The target was a bacterial DUF2383 domain-containing protein.

Target sequence: MNQEAVTILNDLVETLKDGEKGFSVAAEDTKDATLKTLFSTYSQERAACARELQSLVTSLGGAPEQGGSVAGAAHRGWINLKAAVTGRDDAAILSECERGEDYAKSDYKKALDKTLPQEIRMVVERQYSAILKSHDRVKALRDQRKAASN

Starting minibinder sequence: SLKEILDAYYIGRFNEILAEFRKYEKEVLNKDELAGLEELVQEFNDNVATGKLTVEQALQAFIRKSKRLFEENDSPIVKKFIASLEKLLAEMQ

Co-folded model of the target and the binder:
């Protein structure tokens, strides 16, 4: 019971750390002041979410995950961010952020489909709701940029 | 101490399972999976050497991360590698 919850939570921590780094990289390279602020905020929100789950892992007697995915993990969603930031293309950057957030959304959905202790479930549900909001915001900004460039 | 002897034993068992898998790794893993596996092996060794994790905790983390790394890999050899590690973990518990 606790070991399954620890595994689920640590997988989510890994995904959150990927998002923290992804949004941090995006924030550093965009020239749009509004996007820079938004990405920085999302990065810090992901870091805070990760710390919250790490505390839950510790309270369950587990060893909390500290970092993101290893290179080459096929499910990361941030895989093309380096190319997008090198080109300084905000539409491409937003597309990679949306893919990363879509992966996080899917990962949280899978976690909530499993049996979790109620207190842990409530935390994960709140974080999922925040990820849904950020995903939809990023997607809308991406779509707006694509429509304007056409 | 007994703990140090058991740790060395289980680290040895991990390395044997890994060495057997490495005979086939270039045939069953793509370039990204190979790079990821090397990172995971380095993380295992570092966590154990620094005492950051127990051997059991390091193996748990390695198995969890390997399953995510190889999530879309259908190779029976990869599945056998993971199963061998899970069996080793069960022996420690």
């Amino acid at each position: 019971m606790n070991q399954e919850a620890v595994t689920i939570l640590n997988d989510l921590v890994e995904t959150l750390k990927d998002g923290e780094k992804g949004f941090s990289v995006a924030a550093e390279d965009t020239k749009d002041a509004t996007l820079k602020t938004l990405f920085s905020t999302y990065s810090q929100e992901r870091a805070a979410c990760a710390r919250e789950l790490q505390s839950l892992v510790t309270s369950l007697g587990g060893a909390p995950e500290q970092g993101g995915s290893v290179a080459g993990a096929a499910h990361r969603g941030w895989i093309n961010l380096k190319a997008a930031v090198t080109g300084r293309d905000d539409a491409a950057i937003l597309s990679e952020c949306e893919r990363g957030e879509d992966y996080a959304k899917s990962d949280y959905k899978k976690a909530l489909d499993k049996t979790l202790p109620q207190e842990i479930r409530m935390v994960v549900e709140r974080q999922y709701s925040a990820i849904l909001k950020s995903h939809d915001r990023v997607k809308a900004l991406r779509d707006q940029r694509k429509a304007a460039s056409n | 101490s007994l703990k140090e002897i058991l740790d060395a034993y289980y680290i040895g068992r991990f390395n044997e399972i890994l060495a057997e898998f490495r005979k086939y790794e270039k045939e069953v893993l793509n370039k990204d999976e190979l790079a990821g596996l090397e990172e995971l092996v380095q993380e295992f060794n570092d966590n154990v050497a620094t005492g950051k994790l127990t051997v059991e905790q390091a193996l748990q983390a390695f198995i969890r991360k390997s399953k995510r790394l190889f999530e879309e890999n259908d190779s029976p050899i990869v599945k056998k590698f993971i199963a061998s590690l899970e069996k080793l973990l069960a022996e420690m518990q």

All structures and outcomes here were predicted by computation and judged at the binding interface, not measured.

## Mutant 1: E39M and K65N

In the starting design, the first parent, binder E39 rested against target V70 and hydrogen-bonded to the backbone of target A71, while binder K65 formed a salt bridge with target E65. According to the model, E39M with K65N likely diminished binding greatly. The mutant could not be placed reliably on the target. Both replacements removed a charged group used in a polar contact, so either could have been responsible.

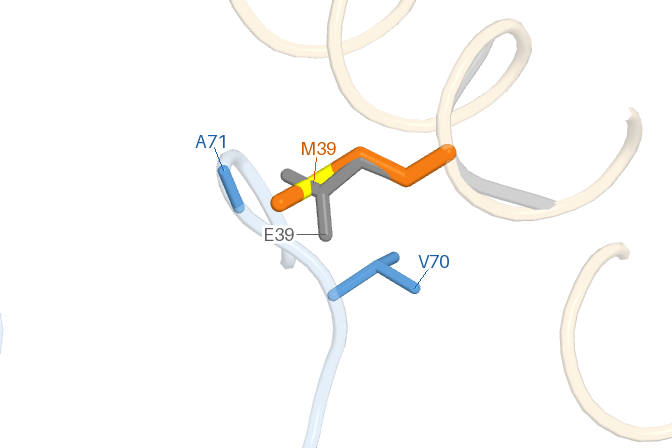
E39M overlaid on the parent's pose near target V70 and A71, with the old side chain gray, the new one orange and target residues blue. Dashes in these pictures mark polar contacts in a single prediction; the description keeps to bonds found in a majority of the models.

## Mutant 2: A35G and R68F

Binder A35 had no stable target contact, whereas R68 formed salt bridges with target D11, E14 and D107 and a hydrogen bond with T15. Given A35G and R68F, the model expected much weaker binding. No dependable pose emerged, plausibly because phenylalanine offered that acidic cluster neither charge nor hydrogen bonds.

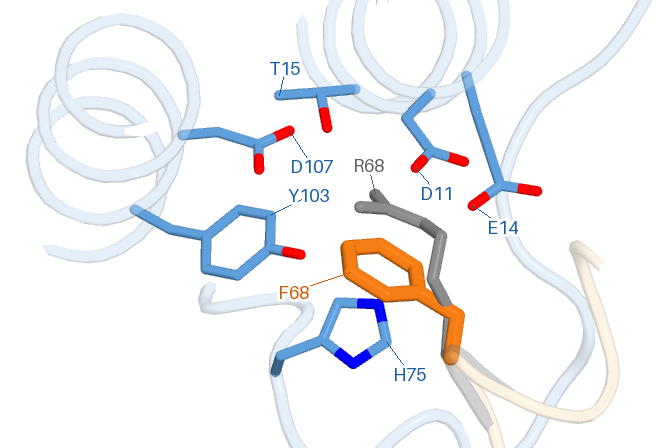
R68F overlaid on the parent's pose, near target D11, E14, T15 and D107.

## Mutant 3: L40F and K65V

These replacements changed binder L40, which lay against target V70, and binder K65, the partner of target E65. For binding, the pair was predicted to be highly detrimental. The binder's position became uncertain. Valine could not keep the salt bridge, and phenylalanine may have been too bulky, but the effects were not separated.

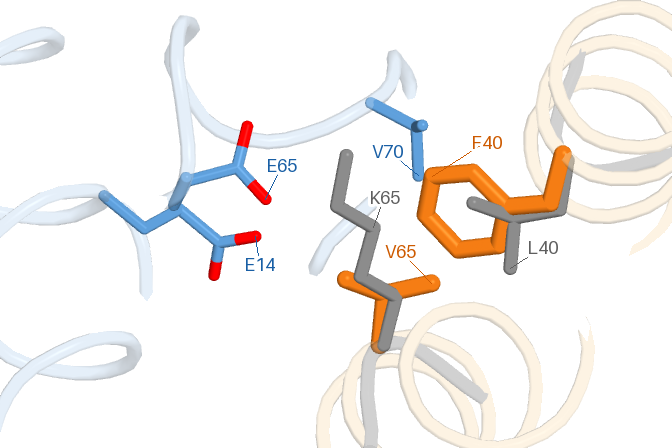
K65V and L40F superimposed on the parent's pose, with target E14, E65 and V70.

## Mutant 4: G36Y and R64Q

Binder G36 only grazed target V70. Binder R64 lay along target T7, N10 and D11, hydrogen-bonded to the N10 backbone, and formed salt bridges with D11, E14 and E65. Following G36Y and R64Q, the binder was expected to bind far less tightly. The model settled on no clear arrangement. Neutral glutamine probably could not stand in for arginine, and tyrosine may have added crowding.

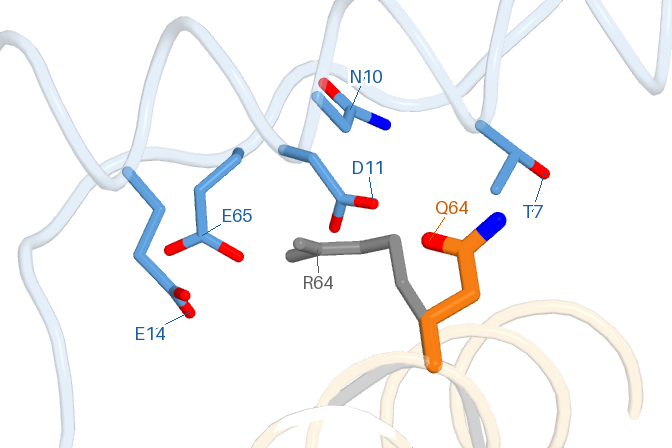
R64Q overlaid on the parent's pose, among target T7, N10, D11, E14 and E65.

## Mutant 5: D32L and R68Q

Binder D32 sat against target G72, and binder R68 engaged the target's acidic cluster. By the model's account, D32L with R68Q likely weakened binding severely. No trustworthy complex formed in the prediction. Glutamine could still donate hydrogen bonds, which suggested that polarity without charge was insufficient, although D32L may have contributed.

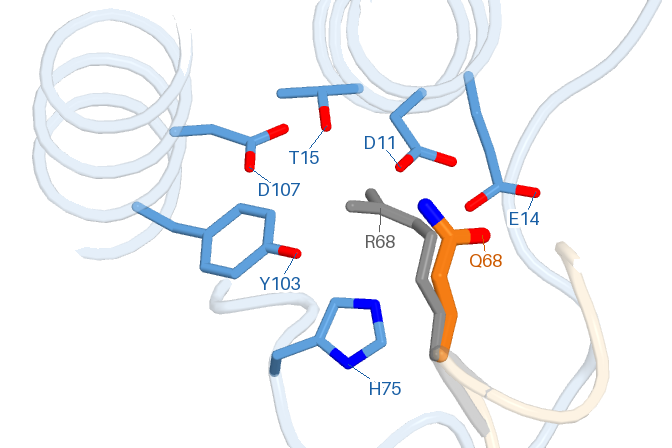
R68Q superimposed on the parent's pose, beside target D11, E14 and D107.

## Mutant 6: E43S and R68I

Here the replacement of binder R68, partner of the target's acids, accompanied one at E43, which merely brushed target V70. Given E43S and R68I, the model expected sharply diminished binding. The pose was unresolved, and a hydrophobic isoleucine was presumably a poor neighbor for carboxylates.

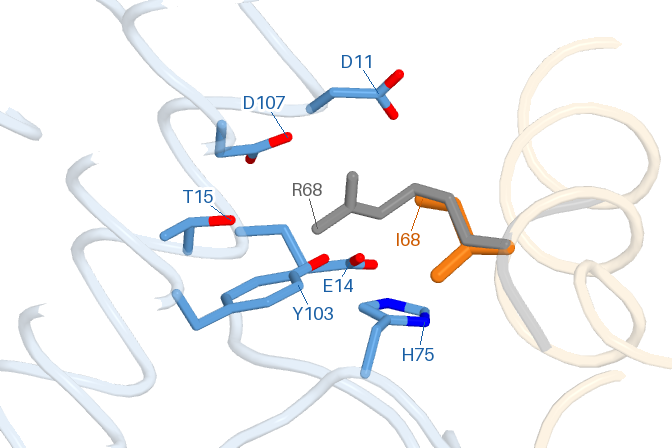
R68I overlaid on the parent's pose, near target D11, E14, T15 and D107.

## Mutant 7: K52S and E71H

Both replacements fell in binder loops, where K52 had no lasting target contact and E71 lightly touched target K110. The pair was predicted to be strongly detrimental, so the starting design remained the parent. S52 made no steady contact either, H71 grazed target A74, and the binder shifted on the target. These slight contacts did not explain so large a loss.

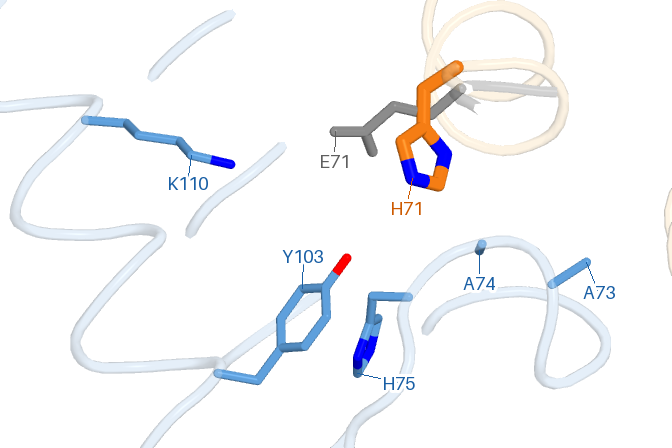
E71H with target A73, A74, H75 and K110.

## Mutant 8: L40I and A61R

Binder L40, in helix 2, leaned on target V70, while A61, in helix 3, had no consistent partner. Following L40I and A61R, the binder was predicted to bind more tightly, and this mutant became the parent.

I40 kept the V70 contact. R61 hydrogen-bonded to the backbone of target A63 and P64 and lay against E65, forming a salt bridge. Binder K65 also gained a salt bridge with target E14, while binder Q57 eased away from target A63. Arginine's reach into the target loop probably helped, though its effect was not isolated.

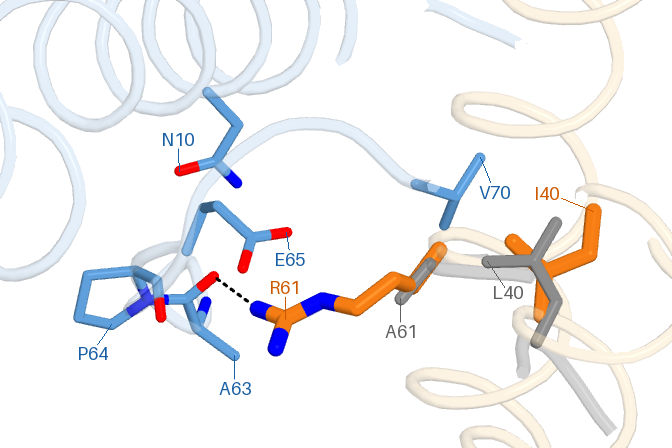
A61R and L40I with target A63, P64, E65 and V70.

## Mutant 9: Q57E and R68F

In the new parent, binder Q57 only skimmed target A63, and binder R68 still bridged target D11, E14 and D107. The model indicated that Q57E with R68F likely diminished binding greatly. As in mutant 2, no reliable pose was found, suggesting that the added R61 could not compensate for losing R68.

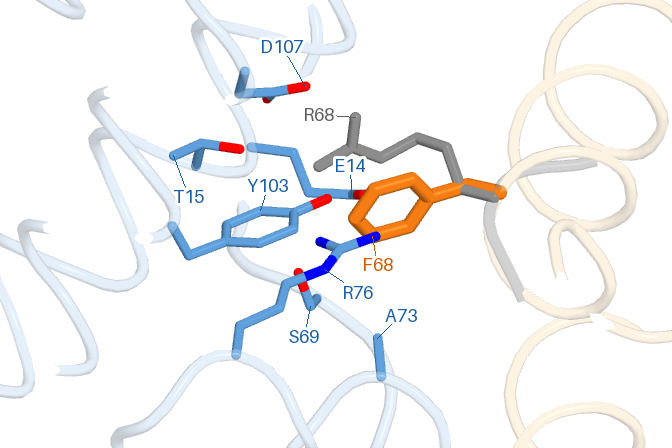
R68F superimposed on the parent's pose, near target E14, T15, Y103 and D107.

## Mutant 10: Y10R and E43M

Binder Y10, in helix 1, had no stable target contact, and binder E43 now sat near the like-charged target E65. Given Y10R and E43M, the model expected improved binding, and both were carried forward. R10 found no steady partner, but M43 settled against target V70. The likeliest explanation was that methionine exchanged charge repulsion for hydrophobic contact, although R10 could have acted indirectly.

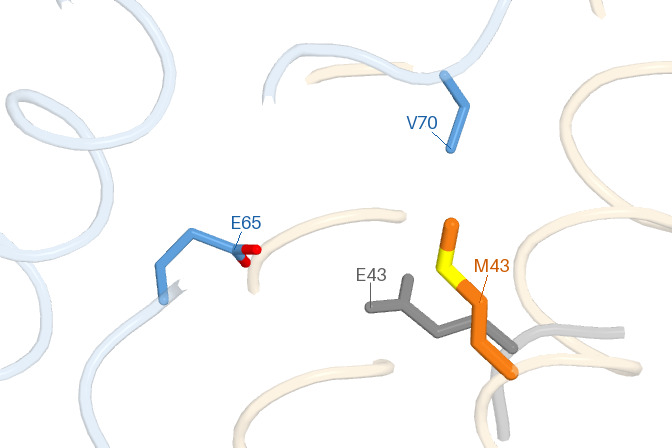
E43M with target E65 and V70.

## Mutant 11: L53R and R64M

Binder loop residue L53 scarcely reached target A63, whereas binder R64 paired with target D11, E14 and E65. For binding, L53R with R64M was computed to be very detrimental. The binder could not be positioned with confidence. Methionine retained a long, flexible chain but no charge, so, like mutant 4, this pointed to the importance of R64's salt bridges.

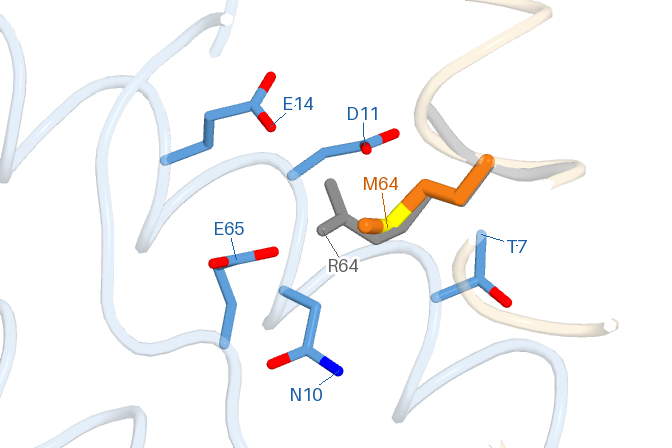
R64M overlaid on the parent's pose, among target T7, N10, D11, E14 and E65.

## Mutant 12: Q60L and E71S

Binder Q60 made glancing contact with target Q3, and binder E71 by now formed a salt bridge with target K110. Following Q60L and E71S, the binder was expected to hold the target more tightly, and the mutant became the parent.

L60 packed against target Q3, S71 hydrogen-bonded to target R76, and binder Q93 gained a hydrogen bond to Q3. Together these apparently outweighed the lost salt bridge, a kind of contact that often contributes little when exposed to water.

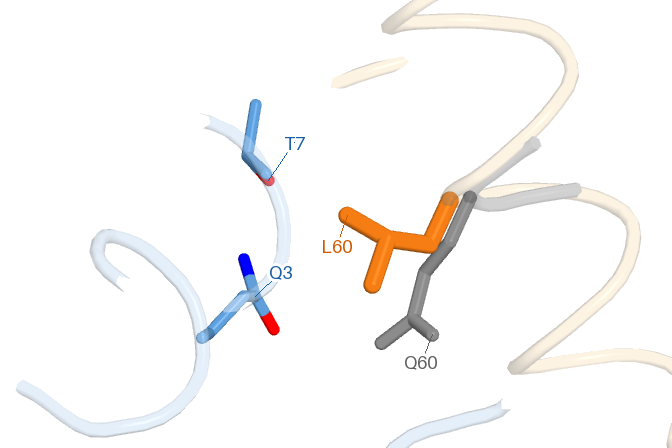
Q60L with target Q3 and T7.

## Mutant 13: E39G and R61N

Both positions gripped the target's backbone: binder E39 at A71, while resting on V70, and binder R61 at A63 and P64, while pairing with E65. According to the model, E39G with R61N likely reduced binding steeply.

G39 had no lasting contact, and N61 only brushed target E65. Binder R64 also lost its salt bridge to target E14, and binder L69 its contact with target G72. Shortening both side chains seemed to loosen the surrounding interface too.

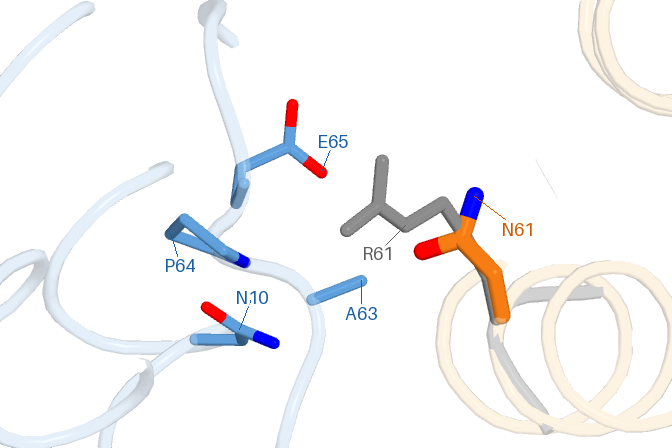
R61N with target N10, A63, P64 and E65.

## Mutant 14: E39R and R68T

Binder E39 contacted target V70 and A71. Besides its salt bridges, binder R68 now hydrogen-bonded to target T15 and Y103 and, through its backbone, to R76. Given E39R and R68T, the model expected far poorer binding. It found no convincing pose. Threonine was probably too short, as well as uncharged, and the charge reversal at position 39 may have compounded the loss.

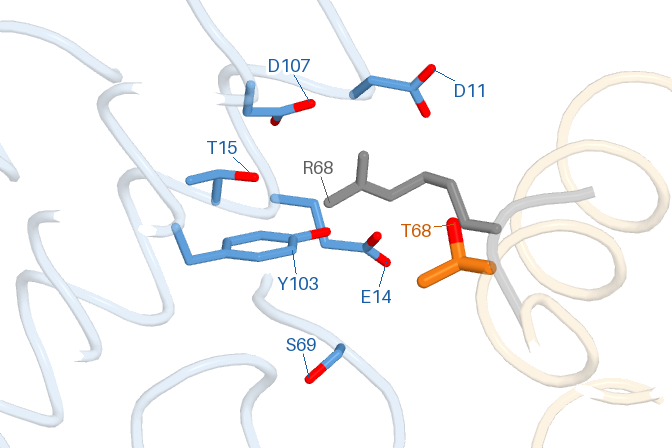
R68T with target D11, E14, T15, Y103 and D107.

## Mutant 15: I40V and L89E

Binder I40 rested on target V70, and L89, in helix 4, just reached target Q3. I40V with L89E was predicted to be detrimental, though less so than the earlier losses.

V40 still met V70 and E89 still grazed Q3, but the hydrogen bonds from the binder's R68 backbone to target R76 and from binder Q93 to Q3 disappeared. The smaller valine or the new charge may have subtly altered how the binder sat.

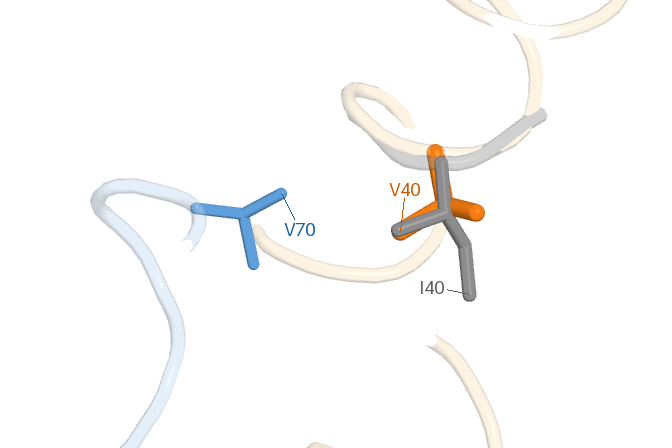
I40V with target V70.

## Mutant 16: R68L and S71Y

Binder R68 held the target's acidic cluster, and both its backbone and binder S71 hydrogen-bonded to target R76. Following R68L and S71Y, the binder was predicted to bind much less tightly. Its placement was uncertain. Leucine could form no salt bridges, and tyrosine may have been too large for serine's spot.

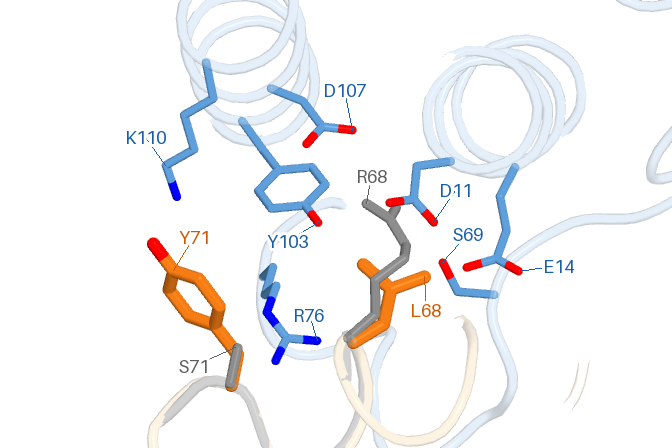
R68L and S71Y overlaid on the parent's pose, near target D11, E14, R76 and D107.

## The final design and the target's preferences

The best design was mutant 12, which carried Y10R, L40I, E43M, Q60L, A61R and E71S. Its interface was modelled with confidence, and its predicted binding was far better than that of the starting design.

Final sequence: SLKEILDAYRIGRFNEILAEFRKYEKEVLNKDELAGLEEIVQMFNDNVATGKLTVEQALLRFIRKSKRLFSENDSPIVKKFIASLEKLLAEMQ

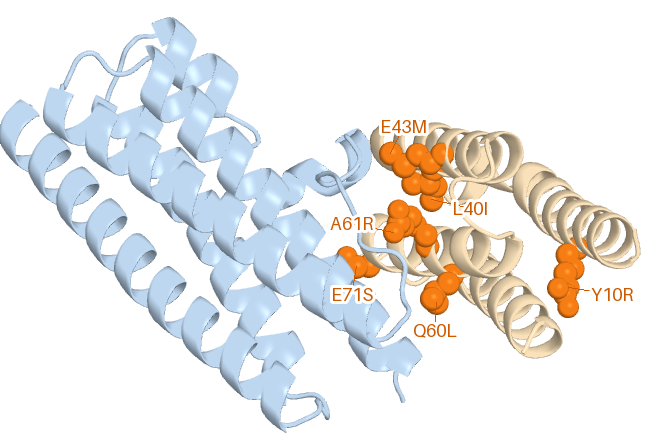
The final complex, with the target pale blue, the binder pale orange and side chains that differ from the start as orange spheres.

Above all, the predictions favored long, positively charged side chains on binder helix 3. R64 and R68 engaged target D11 and E14, with R68 extending to D107, while R61, R64 and K65 paired with target E65. Every mutant that replaced one of these basic residues fared much worse, although each also carried a second replacement.

Around that charged center, the predictions favored aliphatic or flexible hydrophobic side chains: binder I40 and M43 against target V70, L60 against target Q3, and L69 against target G72. Polar binder residues completed the interface, with E39 hydrogen-bonding to the target's A71 backbone, S71 to target R76, and Q93 to target Q3.

The predictions argued against neutral replacements at binder positions 64, 65 and 68, whether polar or hydrophobic, and against shortening E39 and R61 together. More tentatively, they disfavored an acid at position 43, near target E65, and aromatic rings at positions 40 and 71.